Binder mutations against nitrogen regulatory protein P-II

Target, nitrogen regulatory protein P-II from Pseudomonadota: MKEIKAFIRQHRIANVLQALRDLKAADISYHNITVSQVQRPLVSEDPAQQHYAMDLAEAVVSEYKLDLVCTDEVADELIGAITTAAHTGLPDAGWIFVSEVTTAIEIR

Starting binder, an 85-residue minibinder: SEPVYYKLTVHRRINKKGDTRFSLLIARSDDEKGEYNMDDFAPLEGIAPDATSEELEKIAKEYLKKFAAEDPNIVVVSFELVEAN

The site on the target comprises a loop (Gln10, His11, Arg12), a helix (Ile13, Ala14, Asn15, Leu17, Gln18, Arg21) and strand residues (Val35, Ser36, Gln37, Tyr64). At the start, binder Tyr36 and Met38 pair backbone to backbone with target Gln37 and Val35, binder Phe41 lies against the helix, and binder Val82 rests on the loop. All structures and binding outcomes here are computed, not observed in experiments.

Each mutant is compared with its parent, the best design so far, and mutations carry forward only when a mutant becomes the parent. Residues belong to the binder unless marked as the target's.

1. Q: What is the expected affinity change with aspartate in place of Glu35? A: None to speak of. This loop glutamate only grazes target Ser36, and the shorter aspartate keeps the charge but makes no lasting contact. There seems to be little to lose.

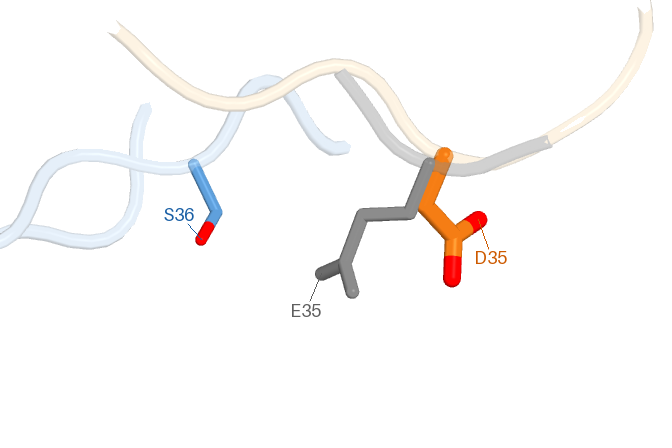
Aspartate in place of Glu35 near target Ser36, with the old side chain gray, the new one orange and target residues blue. The close-ups each come from a single predicted structure, whose polar contacts are dashed; the text counts only contacts that most of the models share.

2. Q: Does methionine in place of Ala27 help or hurt predicted binding? A: It helps greatly. Alanine, on strand 2, hardly reaches target Gln37, whereas methionine settles against target Ser36, Gln37 and Tyr64. The long nonpolar side chain probably fills empty space, outweighing the loss of Leu25's contact with target Ile13 and Ala84's backbone hydrogen bond to target Arg12. This mutant becomes the parent.

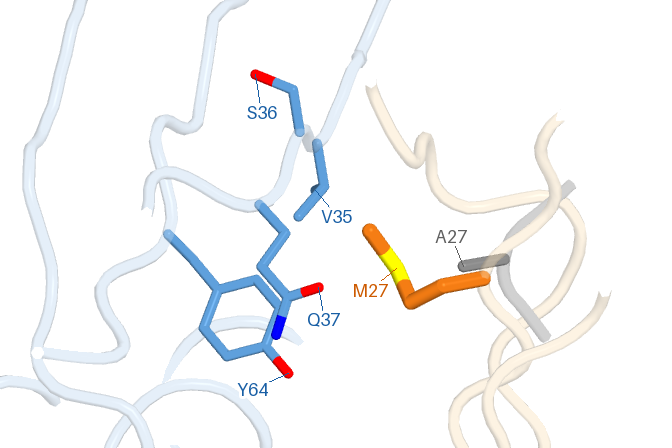
Methionine in place of Ala27, with target Val35, Ser36, Gln37 and Tyr64.

3. Q: With threonine in place of Lys7 and tyrosine in place of Glu80, is modelled binding better, worse or the same as the parent's? A: Worse. Lys7, on strand 1, hydrogen-bonds to target Gln37, and Glu80, on strand 5, to target Gln10. Neither replacement keeps a steady contact. Threonine is probably too short to reach, but the cost cannot be divided between the mutations.

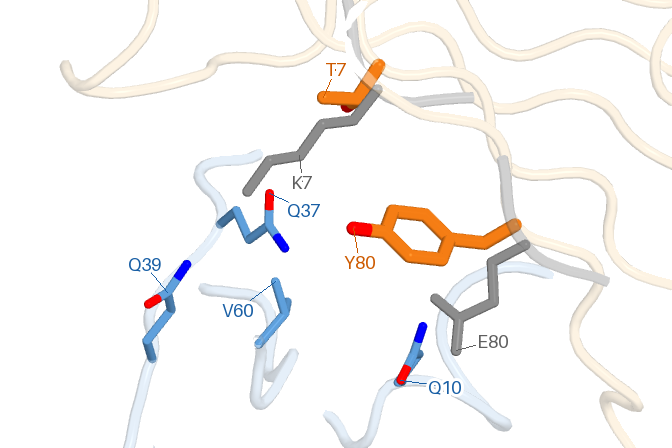
Threonine in place of Lys7 and tyrosine in place of Glu80, with target Gln10, Gln37, Gln39 and Val60.

4. Q: Would a mutant with tyrosine in place of Val82 and threonine in place of Glu83 outcompete the parent? A: No, it is predicted to lose. On strand 5, tyrosine keeps valine's packing against target Gln10 and His11 and adds a hydrogen bond to that glutamine, while threonine gives up a faint touch on target His11. These contacts do not explain the decline.

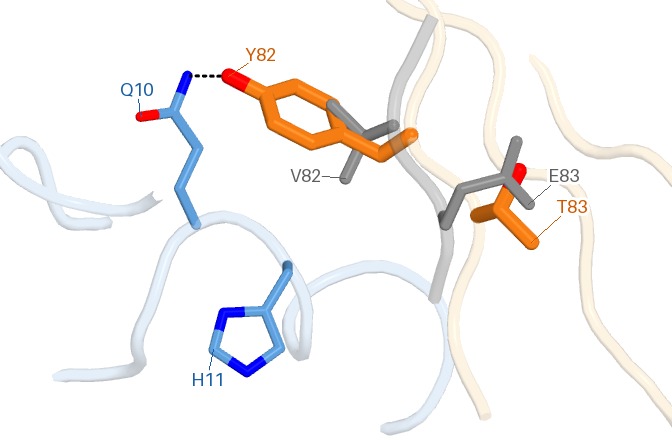
Tyrosine in place of Val82 and threonine in place of Glu83, with target Gln10 and His11.

5. Q: Is a mutant with aspartate in place of Asn85 expected to outperform the parent? A: No, it is expected to underperform. The binder's terminal residue trades a backbone hydrogen bond to target Arg12 for a salt bridge with it. A charge pair at a flexible chain end may not repay the cost of shedding water.

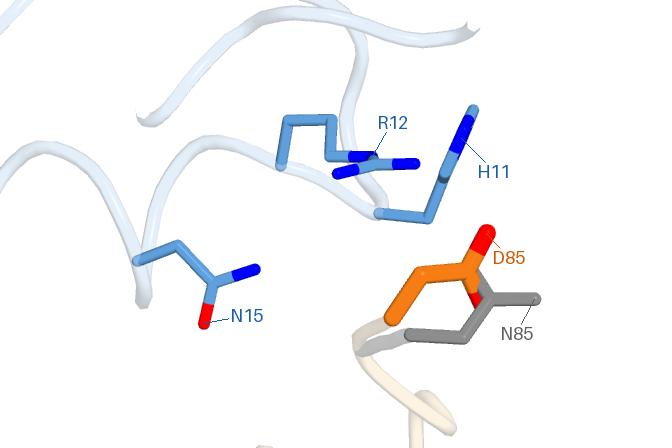
Aspartate in place of Asn85, with target His11, Arg12 and Asn15.

6. Q: Does computed binding rise with asparagine in place of Glu83? A: No, it stays flat. Both side chains merely brush target His11, so the charge seems unimportant here. Ala84 regains its backbone hydrogen bond to target Arg12 without evident benefit.

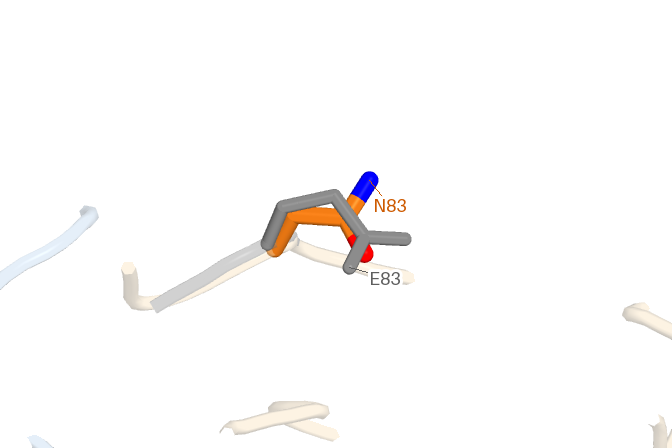
Asparagine in place of Glu83, with no target residue close enough to draw.

7. Q: What affinity change is expected with asparagine in place of Met27? A: A large decrease. Methionine's packing against target Ser36, Gln37 and Tyr64 shrinks to a glancing contact with the tyrosine. A short polar amide is probably a poor cover for that aromatic ring.

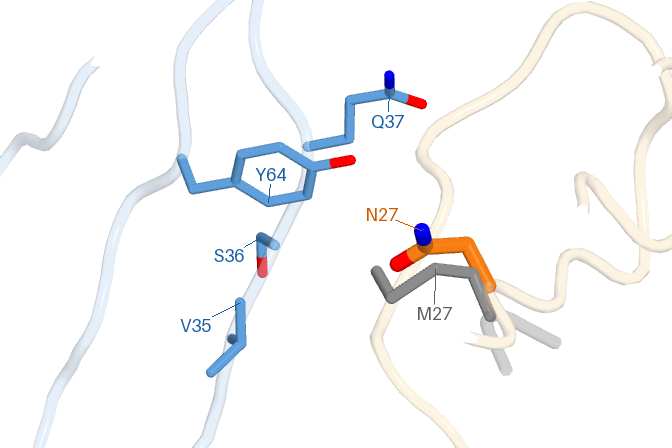
Asparagine in place of Met27, with target Val35, Ser36, Gln37 and Tyr64.

8. Q: Does serine in place of Pro43 help or hurt? A: It helps predicted binding. Proline, on strand 3, only skims target Arg21, whereas serine hydrogen-bonds to it. Elsewhere, Arg13 comes to rest on target Ala14, and Ala84's backbone bonds to target Arg12. The gain may come from giving target Arg21 a polar partner, or from freeing the strand of proline's constraints. This mutant becomes the parent, carrying Met27 and Ser43.

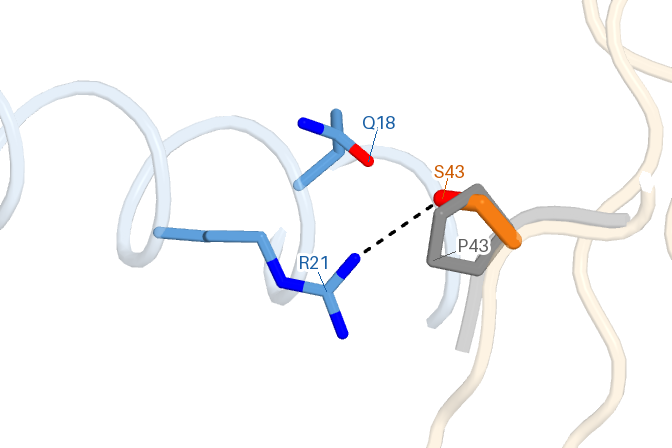
Serine in place of Pro43, with target Gln18 and Arg21.

9. Q: With histidine in place of Tyr36, is predicted binding better, worse or the same? A: Worse. Both loop residues make the same backbone hydrogen bond with target Gln37, so the contacts leave the result unexplained. The larger tyrosine ring may help hold the binder's loop in shape.

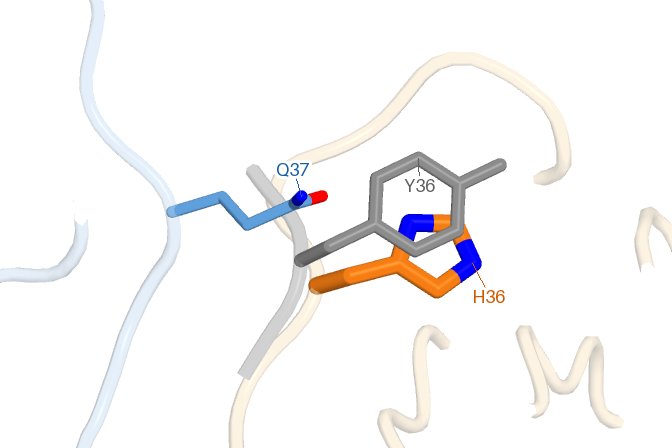
Histidine in place of Tyr36, with target Gln37.

10. Q: Would a mutant with histidine in place of Tyr36 and asparagine in place of Val82 outcompete the parent? A: No, it is predicted to lose by a wide margin. Position 36 loses its backbone pairing with target Gln37, and Lys7 loses its bond to the same residue. Valine's packing against target His11 gives way to a light touch on target Gln10. New contacts from Arg13 to target Gln18 and from Glu35 to target Ser36 do not compensate. Since histidine alone costs less, the polar Asn82 probably adds to the damage, at least in this combination.

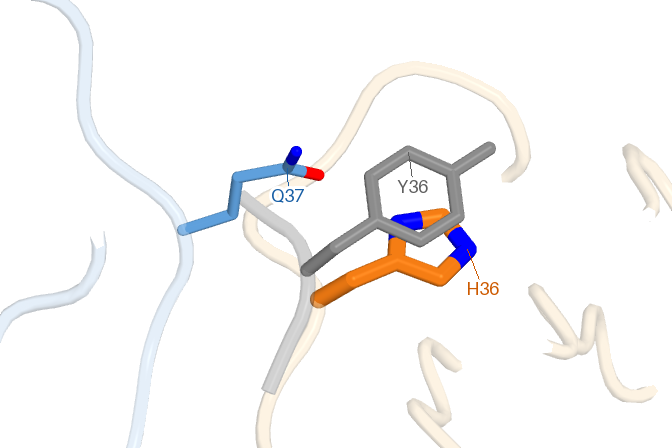
Histidine in place of Tyr36 in the double mutant, with target Gln37.

11. Q: Is it fair to say that a mutant with serine in place of Lys7 and tyrosine in place of Glu83 outperforms the parent? A: No, its modelled binding is weaker. Serine loses lysine's hydrogen bond to target Gln37, and Arg13 slips off target Ala14. Tyrosine, like glutamate, only grazes target His11. Together with mutant 3, this suggests that lysine's reach matters, though Lys7 is not changed alone in either.

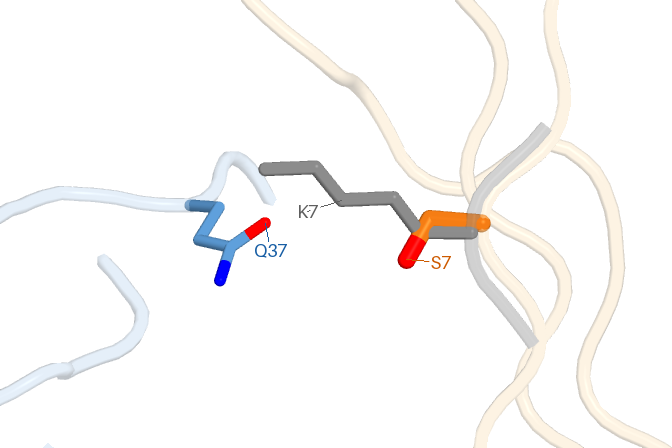
Serine in place of Lys7, with target Gln37.

12. Q: Does predicted binding rise with aspartate in place of Glu80? A: No, it stays level. The shorter acid loses the hydrogen bond to target Gln10, which therefore seems dispensable, at least while the charge remains. Losing that bond is unlikely to explain mutant 3 by itself.

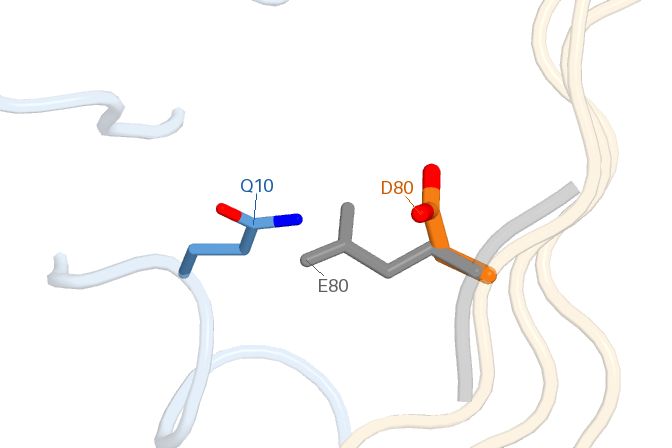
Aspartate in place of Glu80, with target Gln10.

13. Q: What is the expected affinity change with lysine in place of Ile14? A: Essentially none. Neither residue at this strand 1 position holds a contact with the target. Elsewhere, Arg13 exchanges packing against target Ala14 for a hydrogen bond to target Gln18. Ala84 loses its backbone bonds to target Arg12 and Asn15, while Asn85 gains one to that arginine. These shifts appear to be minor or to cancel.

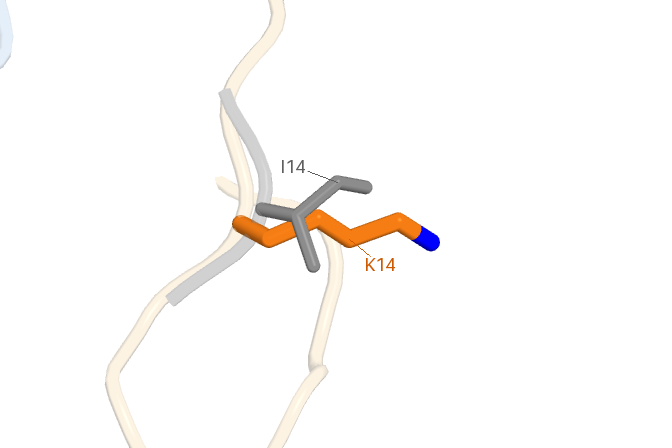
Lysine in place of Ile14, with no target residue near enough to show.

14. Q: Does arginine in place of Leu25 help or hurt computed binding? A: It hurts severely. Leucine, on strand 2, lies against target Tyr64, and with arginine the binder can no longer be placed reliably on the target. A long, charged side chain probably cannot be accommodated where leucine meets the ring.

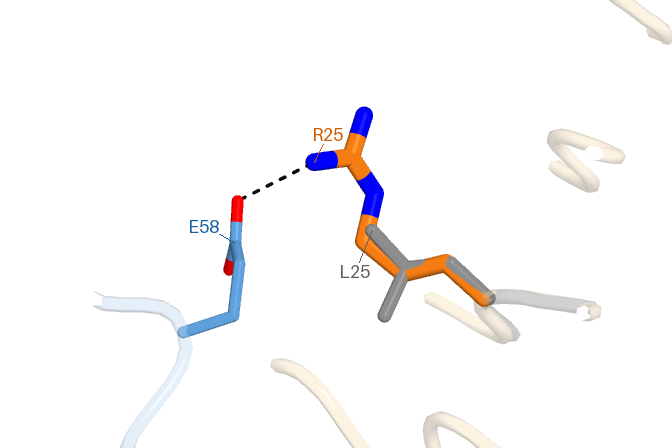
Arginine in place of Leu25, with the parent laid onto the new pose and target Glu58 shown.

15. Q: With asparagine in place of Ser23 and leucine in place of Met27, is modelled binding better, worse or the same? A: Better. On strand 2, Ser23 brushes target Ala14, and asparagine extends this light contact to target Gln18 and Arg21. Leucine keeps methionine's packing against target Gln37 and Tyr64, though not target Ser36, and Arg13 gains a hydrogen bond to target Gln18. Leucine may fill the space with less flexibility to lose, or asparagine may improve the fit to the helix, but neither is tested alone. This mutant becomes the parent, carrying Asn23, Leu27 and Ser43.

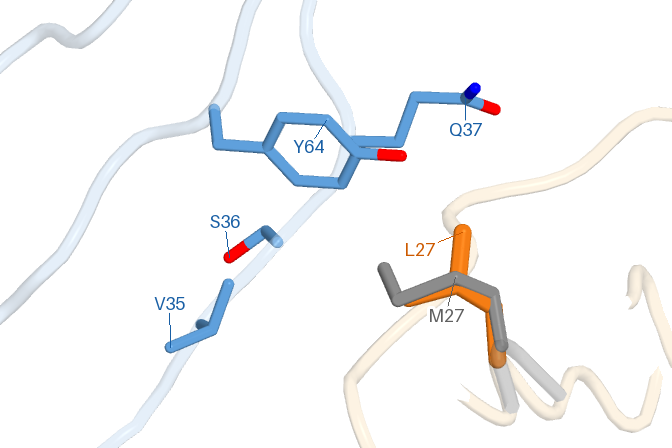
Leucine in place of Met27, with target Val35, Ser36, Gln37 and Tyr64.

16. Q: Would a mutant with glutamine in place of Glu35 outcompete the parent? A: Plausibly not; they are predicted to be evenly matched. In this parent, glutamate leans on target Ser36, while the neutral amide instead hydrogen-bonds to the backbone of target Gln37. The exchange appears roughly even.

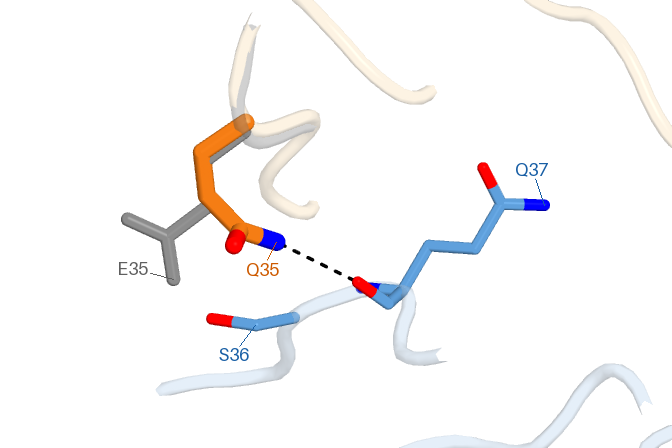
Glutamine in place of Glu35, with target Ser36 and Gln37.

17. Q: Does a mutant with glutamate in place of Asp19 outperform the parent? A: No, its predicted binding is on par. Neither acid at this strand 2 position engages the target steadily, so the extra length probably has nothing to act on.

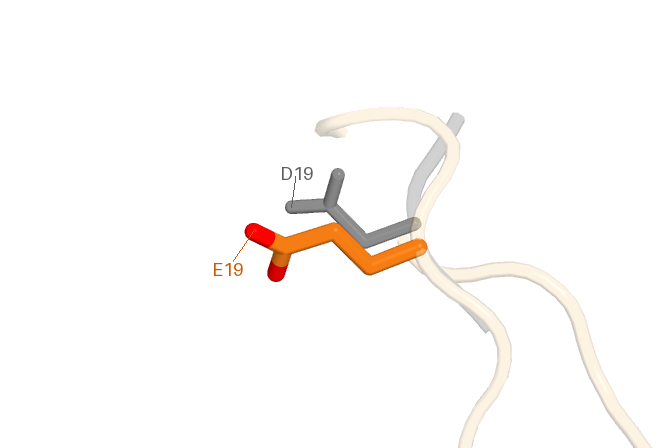
Glutamate in place of Asp19, with no target residue close enough to draw.

18. Q: Does computed binding rise with glycine in place of Leu27? A: No, it falls sharply. The side chain that meets target Gln37 and Tyr64 is gone, and the modelled complex has no dependable arrangement. This fits the poorer results for alanine and asparagine here, and glycine may also loosen the strand.

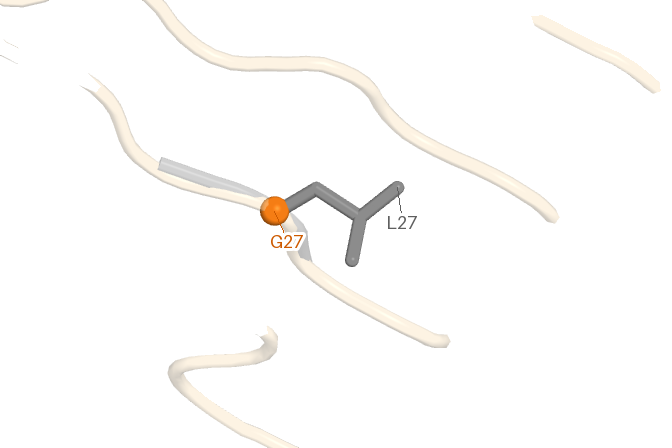
Glycine in place of Leu27, with the parent laid onto the new pose and no target residue near enough to show.

The best design overall is mutant 15, with asparagine in place of Ser23, leucine in place of Ala27 and serine in place of Pro43. It is predicted to bind far better than the start, and its interface is modelled with confidence.

Final binder: SEPVYYKLTVHRRINKKGDTRFNLLILRSDDEKGEYNMDDFASLEGIAPDATSEELEKIAKEYLKKFAAEDPNIVVVSFELVEAN

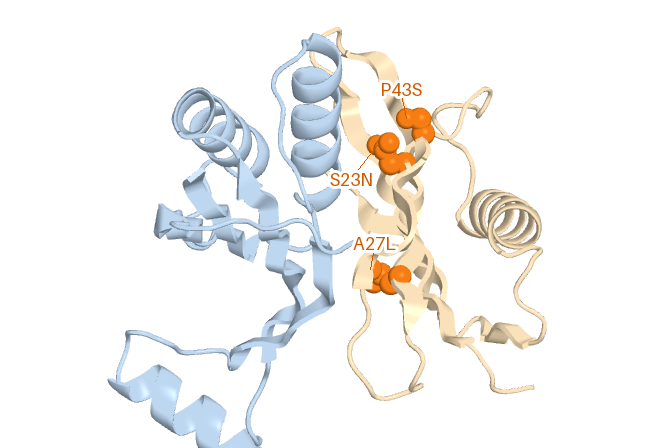
The whole final complex, with the target pale blue, the binder pale orange and side chains that differ from the start as orange spheres.

Against the target's strands, the predictions favor nonpolar bulk: leucine or methionine at binder position 27 and leucine at 25, both meeting target Tyr64. They favor keeping tyrosine at 36 and probably lysine at 7, both bonded to target Gln37. Beside these, Asn37 hydrogen-bonds to target Ser36 and Met38 pairs with target Val35, though neither is varied.

Along the target's helix, the predictions favor a small polar residue, serine, at 43 opposite target Arg21. Binder Phe41, His11 and Arg13 also cover the helix but are untested, and Asn23 is supported only together with Leu27. At the target's loop, compact nonpolar valine appears preferable at 82, although the evidence comes from double mutants.

Positions 14, 19, 35, 80 and 83 tolerate the single mutations tried. The predictions argue most strongly against a tiny or polar residue at 27 and arginine at 25, and also against histidine at 36 and aspartate at 85. An added hydrogen bond or salt bridge is not in itself a reason to expect tighter binding.